# Side-chain substitutions in a nanobody designed against an EthD domain-containing protein

The starting design is a 123-residue nanobody (VHH) modelled against a helical stretch and nearby strands of its target, an EthD domain-containing protein.

Target sequence: MIKVSVMYPNAQGVSFDHDYYKTTHMPLVKSKMGNALHHYTVDKGLAGGAGDAPAFVAMGHLLVDSVEAFQAAFGPHAKEIMADIPNYTNASPVIVISEVTVEKG

Starting design: EVQLLESGGGEVQPGGSLRLSCAASGFTVSSRIMSWYRQAPGKQREWVSTIFSTGATGYAESVKGRFTISRDNAKNTLYLQMSSLRAEDTAVYYCATGTNFLDFGQPDAQDYWGQGTLVTVKP

Predicted structure:
Amino acid sequence: MIKVSVMYPNAQGVSFDHDYYKTTHMPLVKSKMGNALHHYTVDKGLAGGAGDAPAFVAMGHLLVDSVEAFQAAFGPHAKEIMADIPNYTNASPVIVISEVTVEKG
Amino acid sequence: EVQLLESGGGEVQPGGSLRLSCAASGFTVSSRIMSWYRQAPGKQREWVSTIFSTGATGYAESVKGRFTISRDNAKNTLYLQMSSLRAEDTAVYYCATGTNFLDFGQPDAQDYWGQGTLVTVKP
Repeated sequence: MIKVSVMYPNAQGVSFDHDYYKTTHMPLVKSKMGNALHHYTVDKGLAGGAGDAPAFVAMGHLLVDSVEAFQAAFGPHAKEIMADIPNYTNASPVIVISEVTVEKG
Repeated sequence: EVQLLESGGGEVQPGGSLRLSCAASGFTVSSRIMSWYRQAPGKQREWVSTIFSTGATGYAESVKGRFTISRDNAKNTLYLQMSSLRAEDTAVYYCATGTNFLDFGQPDAQDYWGQGTLVTVKP
């Protein structure tokens, strides 16, 4: 299982519409990926670890079986999904792909 | 100037093996998403395999278990080791590069392409 983390930097001049992101953009992503998207979270940055501003204003985390499963489900819709980004932010996301080695609830 | 130059194509019997090379210049192969694509006559260019900057890899289902993507950072070269070749593997093979994980495997999203190298698997 892998996690695709899409993280929007917190910087001067950045705007971010959290309501659009959680109610419109992320449901769009889920509708396009269908059952290949097992689980996702939509995060709003609260604080940095030193008590400073958070490094990221917002994050989306997508759990998918594999890199191949992500490509098959997301890839055909990538242009449409990425074209929606300006509707909620002027930030460029930082993307990290992780192998989920332990998941405990 | 970014350039990608494929080599190693040729004619092979079914069940045979080939290793394709893609010599890169103008960028470091380990700093970008590197992929192999192929195009059979009359078909659209299709994704074959990708290696990410970390060394993590992905494969199209049709080649998984038979093909291995790798790179040599010292030679700035991408490789595709092909084994158990079948007639349906006959195609022009291209290396390509992009920088965005979200659209890897999509031909429209690649920044640069090589000229291609022909692989022919005899019937």

Residues are numbered sequentially along each chain, not by an antibody scheme. The binder's CDR3 loop makes most of the contacts. Its Phe101 lies against target strand residues Val4, Ile95 and Ile97 and helix residues Val67 and Phe70, and is joined at the interface by loop residues Leu102, Asp103, Phe104 and Gln106. From CDR2, Phe52 meets target Val67 and Tyr59 meets target Glu68. From the framework, Trp47 rests on target Gln71 and Lys64 forms a salt bridge with Glu68.

All structures and binding outcomes here come from computation, not measurement. Each design makes one substitution in the parent sequence, meaning the best design up to that point.

Design 1. The L102A variant shows poorer predicted binding than the parent sequence. Leu102 of CDR3 sits among target Phe70, Phe74, Met82 and Ile95, all hydrophobic. With alanine, the binder cannot be placed with confidence. A methyl group is probably too small to fill the space between these side chains, and leucine stays.

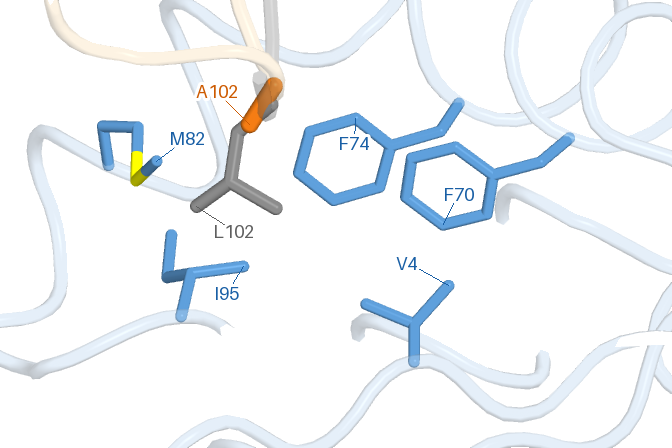
L102A near target Val4, Phe70, Phe74, Met82 and Ile95, with the old side chain gray, the new one orange and target residues blue. Only one of the repeated predictions is pictured each time, with dashes for its possible hydrogen bonds; the description keeps to bonds found in a majority of the models.

Design 2. Variant G105L gives a predicted loss of affinity. Gly105 of CDR3 only grazes target Gln71, and the leucine variant has no reliable binding pose. Glycine permits close approaches and backbone angles that other residues resist, so leucine may crowd the helix or distort the loop.

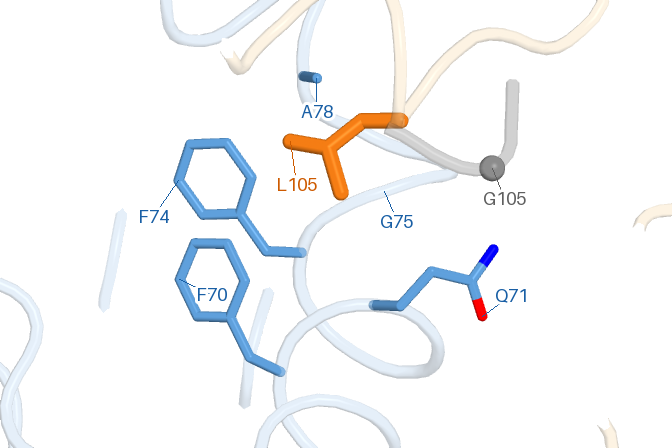
G105L laid onto the parent's pose, near target Phe70, Gln71, Phe74, Gly75 and Ala78.

Design 3. Predicted affinity for L102Y is essentially unaltered. Tyrosine contacts the same target residues as leucine: Phe70, Phe74, Met82 and Ile95. Elsewhere, binder Gln106 gains contact with target Pro76, while binder Asp103 loses target Met82. The hydrophobic patch appears to accommodate an aromatic ring without rewarding it, so the parent sequence keeps leucine.

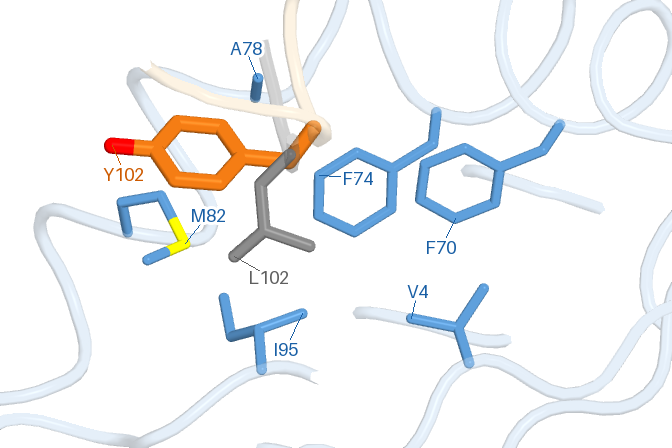
L102Y among target Val4, Phe70, Phe74, Ala78, Met82 and Ile95.

Design 4. Computationally, the binder carrying G105S binds less favorably than the parent sequence. Where glycine lightly touches target Gln71, serine leaves the pose uncertain. Serine is small and polar, yet it fares worse just as leucine does. This suggests that the loop needs the backbone freedom of glycine or has no room for a side chain.

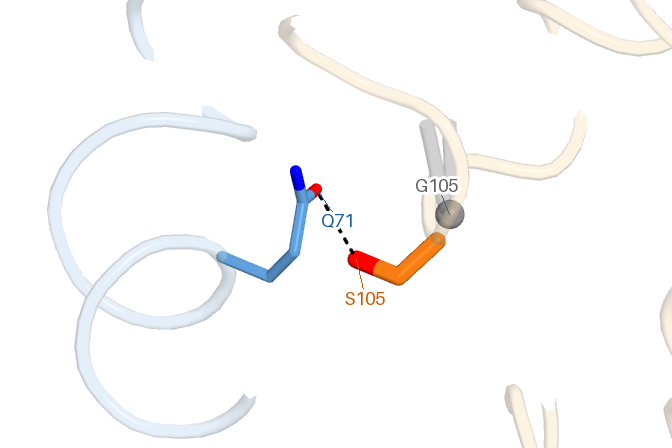
G105S beside target Gln71.

Design 5. For this binder, D103K is predicted to hinder binding. Asp103 of CDR3 lies against target Met82, and the lysine variant yields no trustworthy arrangement of the complex. Target Lys79 is nearby, so exchanging a negative charge for a positive one plausibly introduces repulsion.

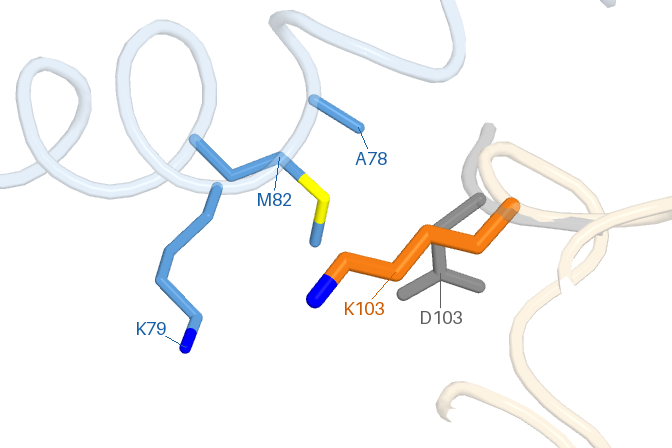
D103K near target Ala78, Lys79 and Met82.

Design 6. The F104D variant shows weaker binding in the prediction. The ring of binder Phe104 covers target Val67 and Gln71, whereas the aspartate variant cannot be positioned reliably. The substitution removes a broad nonpolar surface and puts a charge where it would probably be costly to bury.

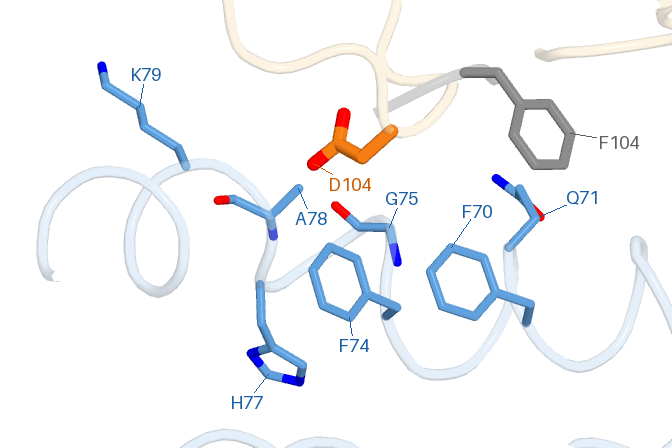
F104D laid onto the parent's pose, near target residues including Phe70, Gln71, Phe74 and Gly75.

Design 7. Variant D103E gives a predicted gain in affinity. Glutamate keeps the contact with target Met82 and also reaches Ala78, while binder Gly105 gains a backbone hydrogen bond to target Gln71. The charge is unchanged, so the extra methylene group seems to help by extending the side chain and letting the loop settle against the target. D103E enters the parent sequence.

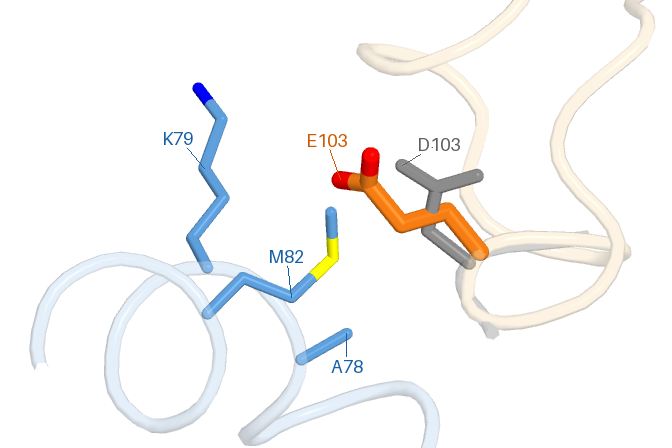
D103E near target Ala78, Lys79 and Met82.

Design 8. Predicted affinity for G105R is compromised. In the parent sequence, Gly105 now hydrogen-bonds through its backbone to target Gln71, but with arginine no dependable pose emerges. Hydrophobic, small polar and charged replacements have all ranked below glycine, which points to loop geometry more than to any one side-chain chemistry.

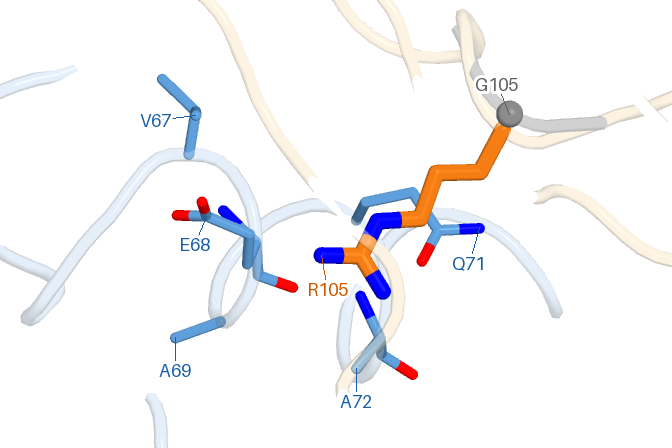
G105R laid onto the parent's pose, near target Val67, Glu68, Ala69, Gln71 and Ala72.

Design 9. Computationally, the binder carrying D108K binds far less favorably than the parent sequence. In the parent, Asp108 of CDR3 rests against target Lys79 and forms a salt bridge with it. The variant has no convincing placement. Reversing the charge probably turns an attraction into a repulsion, consistent with the result for lysine at binder position 103.

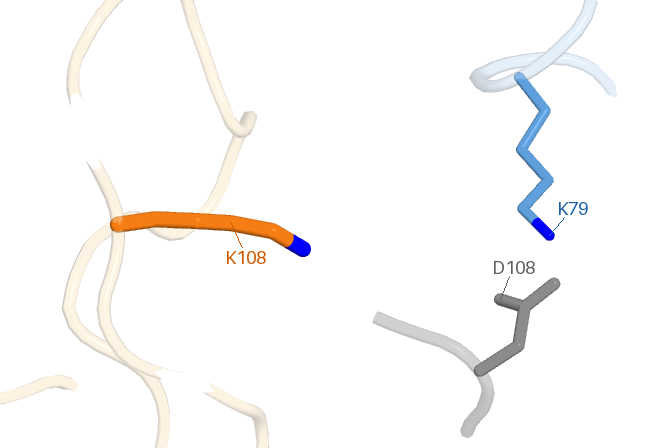
D108K laid onto the parent's pose, beside target Lys79.

Design 10. For this binder, F101I is predicted to help binding. In the current parent, Phe101 contacts target Phe70 and Ile97. Isoleucine instead lies on strand residues Ile95 and Ile97, and binder Phe104 picks up Phe70. The smaller, branched side chain may fit the strand better while leaving room for the neighboring ring. F101I is carried forward with D103E.

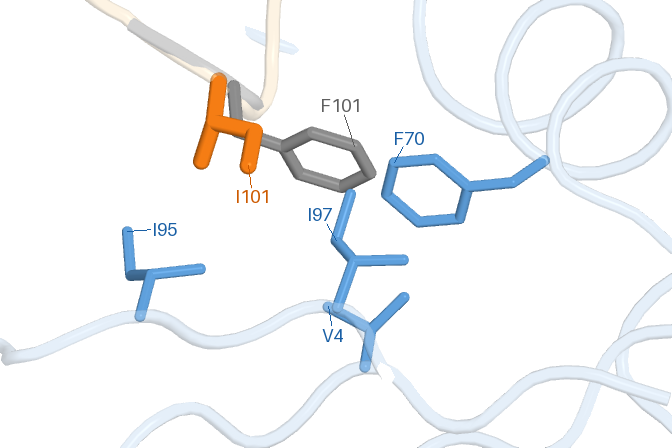
F101I among target Val4, Phe70, Ile95 and Ile97.

Design 11. The A109Y variant shows poorer predicted binding. Ala109 of CDR3 scarcely reaches target Lys79. Tyrosine presses against that lysine, but the salt bridge that binder Glu103 makes to it in the current parent disappears. The added packing apparently fails to repay the lost charge pair, and alanine stays.

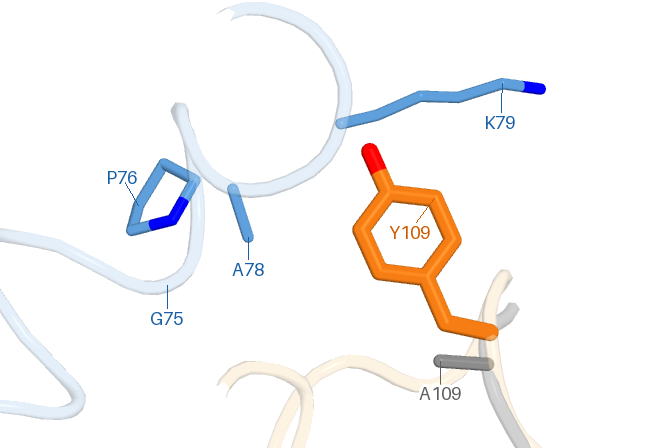
A109Y near target Gly75, Pro76, Ala78 and Lys79.

Design 12. Variant L102N gives a large predicted loss of affinity. Leucine nestles among target Phe70, Phe74, Met82 and Ile95, whereas asparagine leaves the binder without a credible pose. The two residues are fairly close in size, but an amide would find few hydrogen-bond partners here. Together with the alanine and tyrosine results, this suggests a need for both bulk and nonpolar surface.

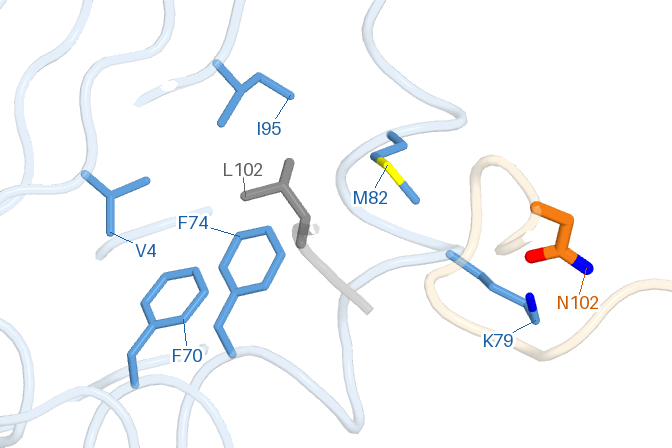
L102N laid onto the parent's pose, near target Val4, Phe70, Phe74, Lys79, Met82 and Ile95.

Design 13. Predicted affinity for Y59R is improved. Tyr59 of CDR2 makes a backbone hydrogen bond to target Glu68. Arginine preserves it and adds a salt bridge to the same glutamate, while binder Lys64 loses its own bridge there. Holding Glu68 in two ways from one residue may be the more secure arrangement. Y59R joins the parent sequence.

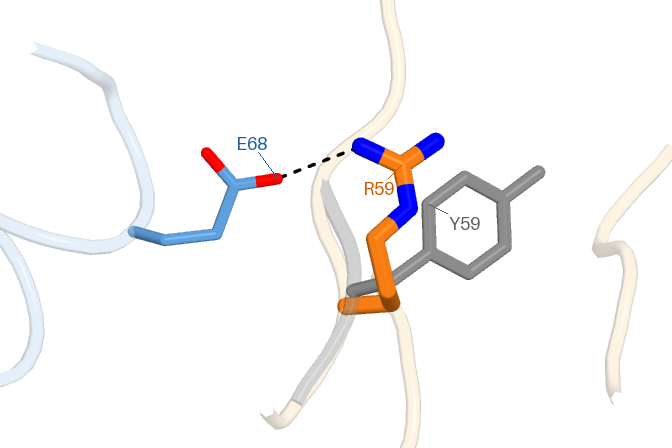
Y59R beside target Glu68.

Design 14. Computationally, the binder carrying E103Y binds comparably to the parent sequence. Tyrosine gives up the salt bridge to target Lys79 but lies against Ala78, Lys79 and Met82. Meanwhile, binder Asp108 gains a salt bridge and a backbone hydrogen bond to Lys79. Position 103 therefore seems able to do without its charge when another acid pairs with the lysine. The parent sequence keeps glutamate.

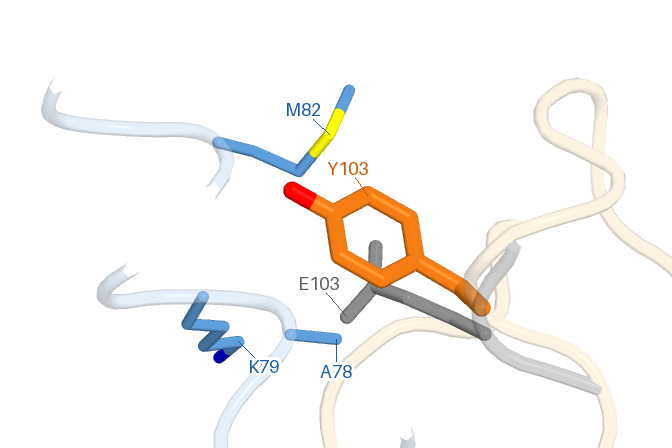
E103Y near target Ala78, Lys79 and Met82.

Design 15. For this binder, Q106S is predicted to hinder binding severely. Gln106 of CDR3 lies over target Gly75, which the shorter serine hardly reaches, and the salt bridge from binder Glu103 to target Lys79 is also lost. Glycine leaves a helix backbone exposed, and glutamine may both cover that spot and brace the rest of the loop.

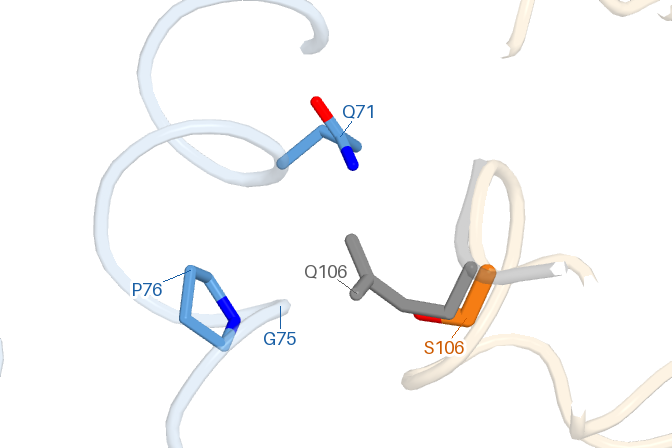
Q106S near target Gln71, Gly75 and Pro76.

Design 16. The G58D variant shows much poorer predicted binding. Gly58 of CDR2 makes only glancing contact with target Val67 and Glu68, and the aspartate variant cannot be placed with confidence. Such light contacts do not by themselves explain the size of the loss. Crowding, backbone strain and repulsion from Glu68 are all possible causes.

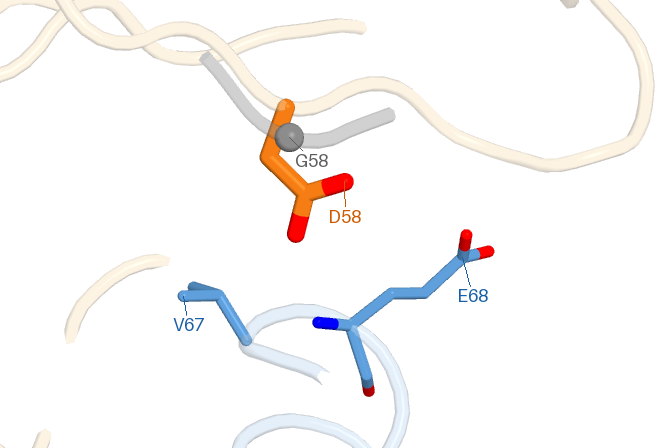
G58D beside target Val67 and Glu68.

The best design in the series is Design 13, which carries Y59R, F101I and D103E. Its predicted binding ranks far above that of the starting design, and its interface is modelled with moderate confidence.

Final sequence: EVQLLESGGGEVQPGGSLRLSCAASGFTVSSRIMSWYRQAPGKQREWVSTIFSTGATGRAESVKGRFTISRDNAKNTLYLQMSSLRAEDTAVYYCATGTNILEFGQPDAQDYWGQGTLVTVKP

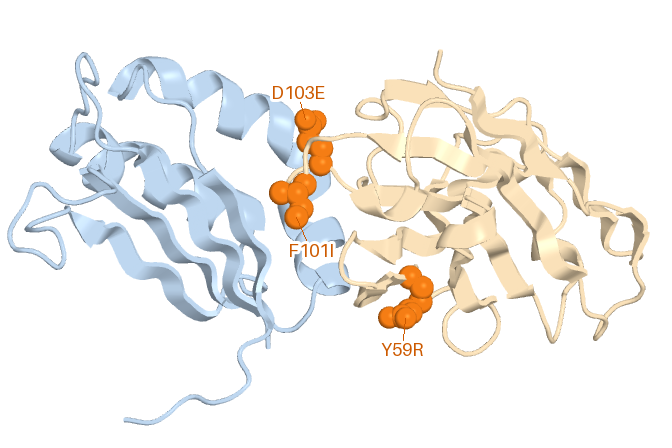
The whole final complex, with the target pale blue, the binder pale orange and the side chains changed by Y59R, F101I and D103E as orange spheres.

The predictions favor a binder whose CDR3 covers the target's hydrophobic patch with well-fitted nonpolar side chains. Isoleucine is preferred to phenylalanine at binder position 101, against target Ile95 and Ile97. Position 102 calls for a bulky, largely nonpolar residue such as leucine or tyrosine among target Phe70, Phe74, Met82 and Ile95. Binder Phe104 extends the cover over target Val67, Phe70 and Gln71, and the long side chain of binder Gln106 reaches target Gly75.

Around this patch, the predictions favor complementary charges: arginine at binder position 59 for target Glu68, and an acidic partner for target Lys79, supplied by binder Glu103 or Asp108. They disfavor lysine at binder positions 103 and 108, a small or strongly polar residue at 102, aspartate at 104, shortening to serine at 106 and a bulky tyrosine at 109. Binder Gly58 and Gly105 are best left as glycine, since every replacement tried at either position lowers predicted binding.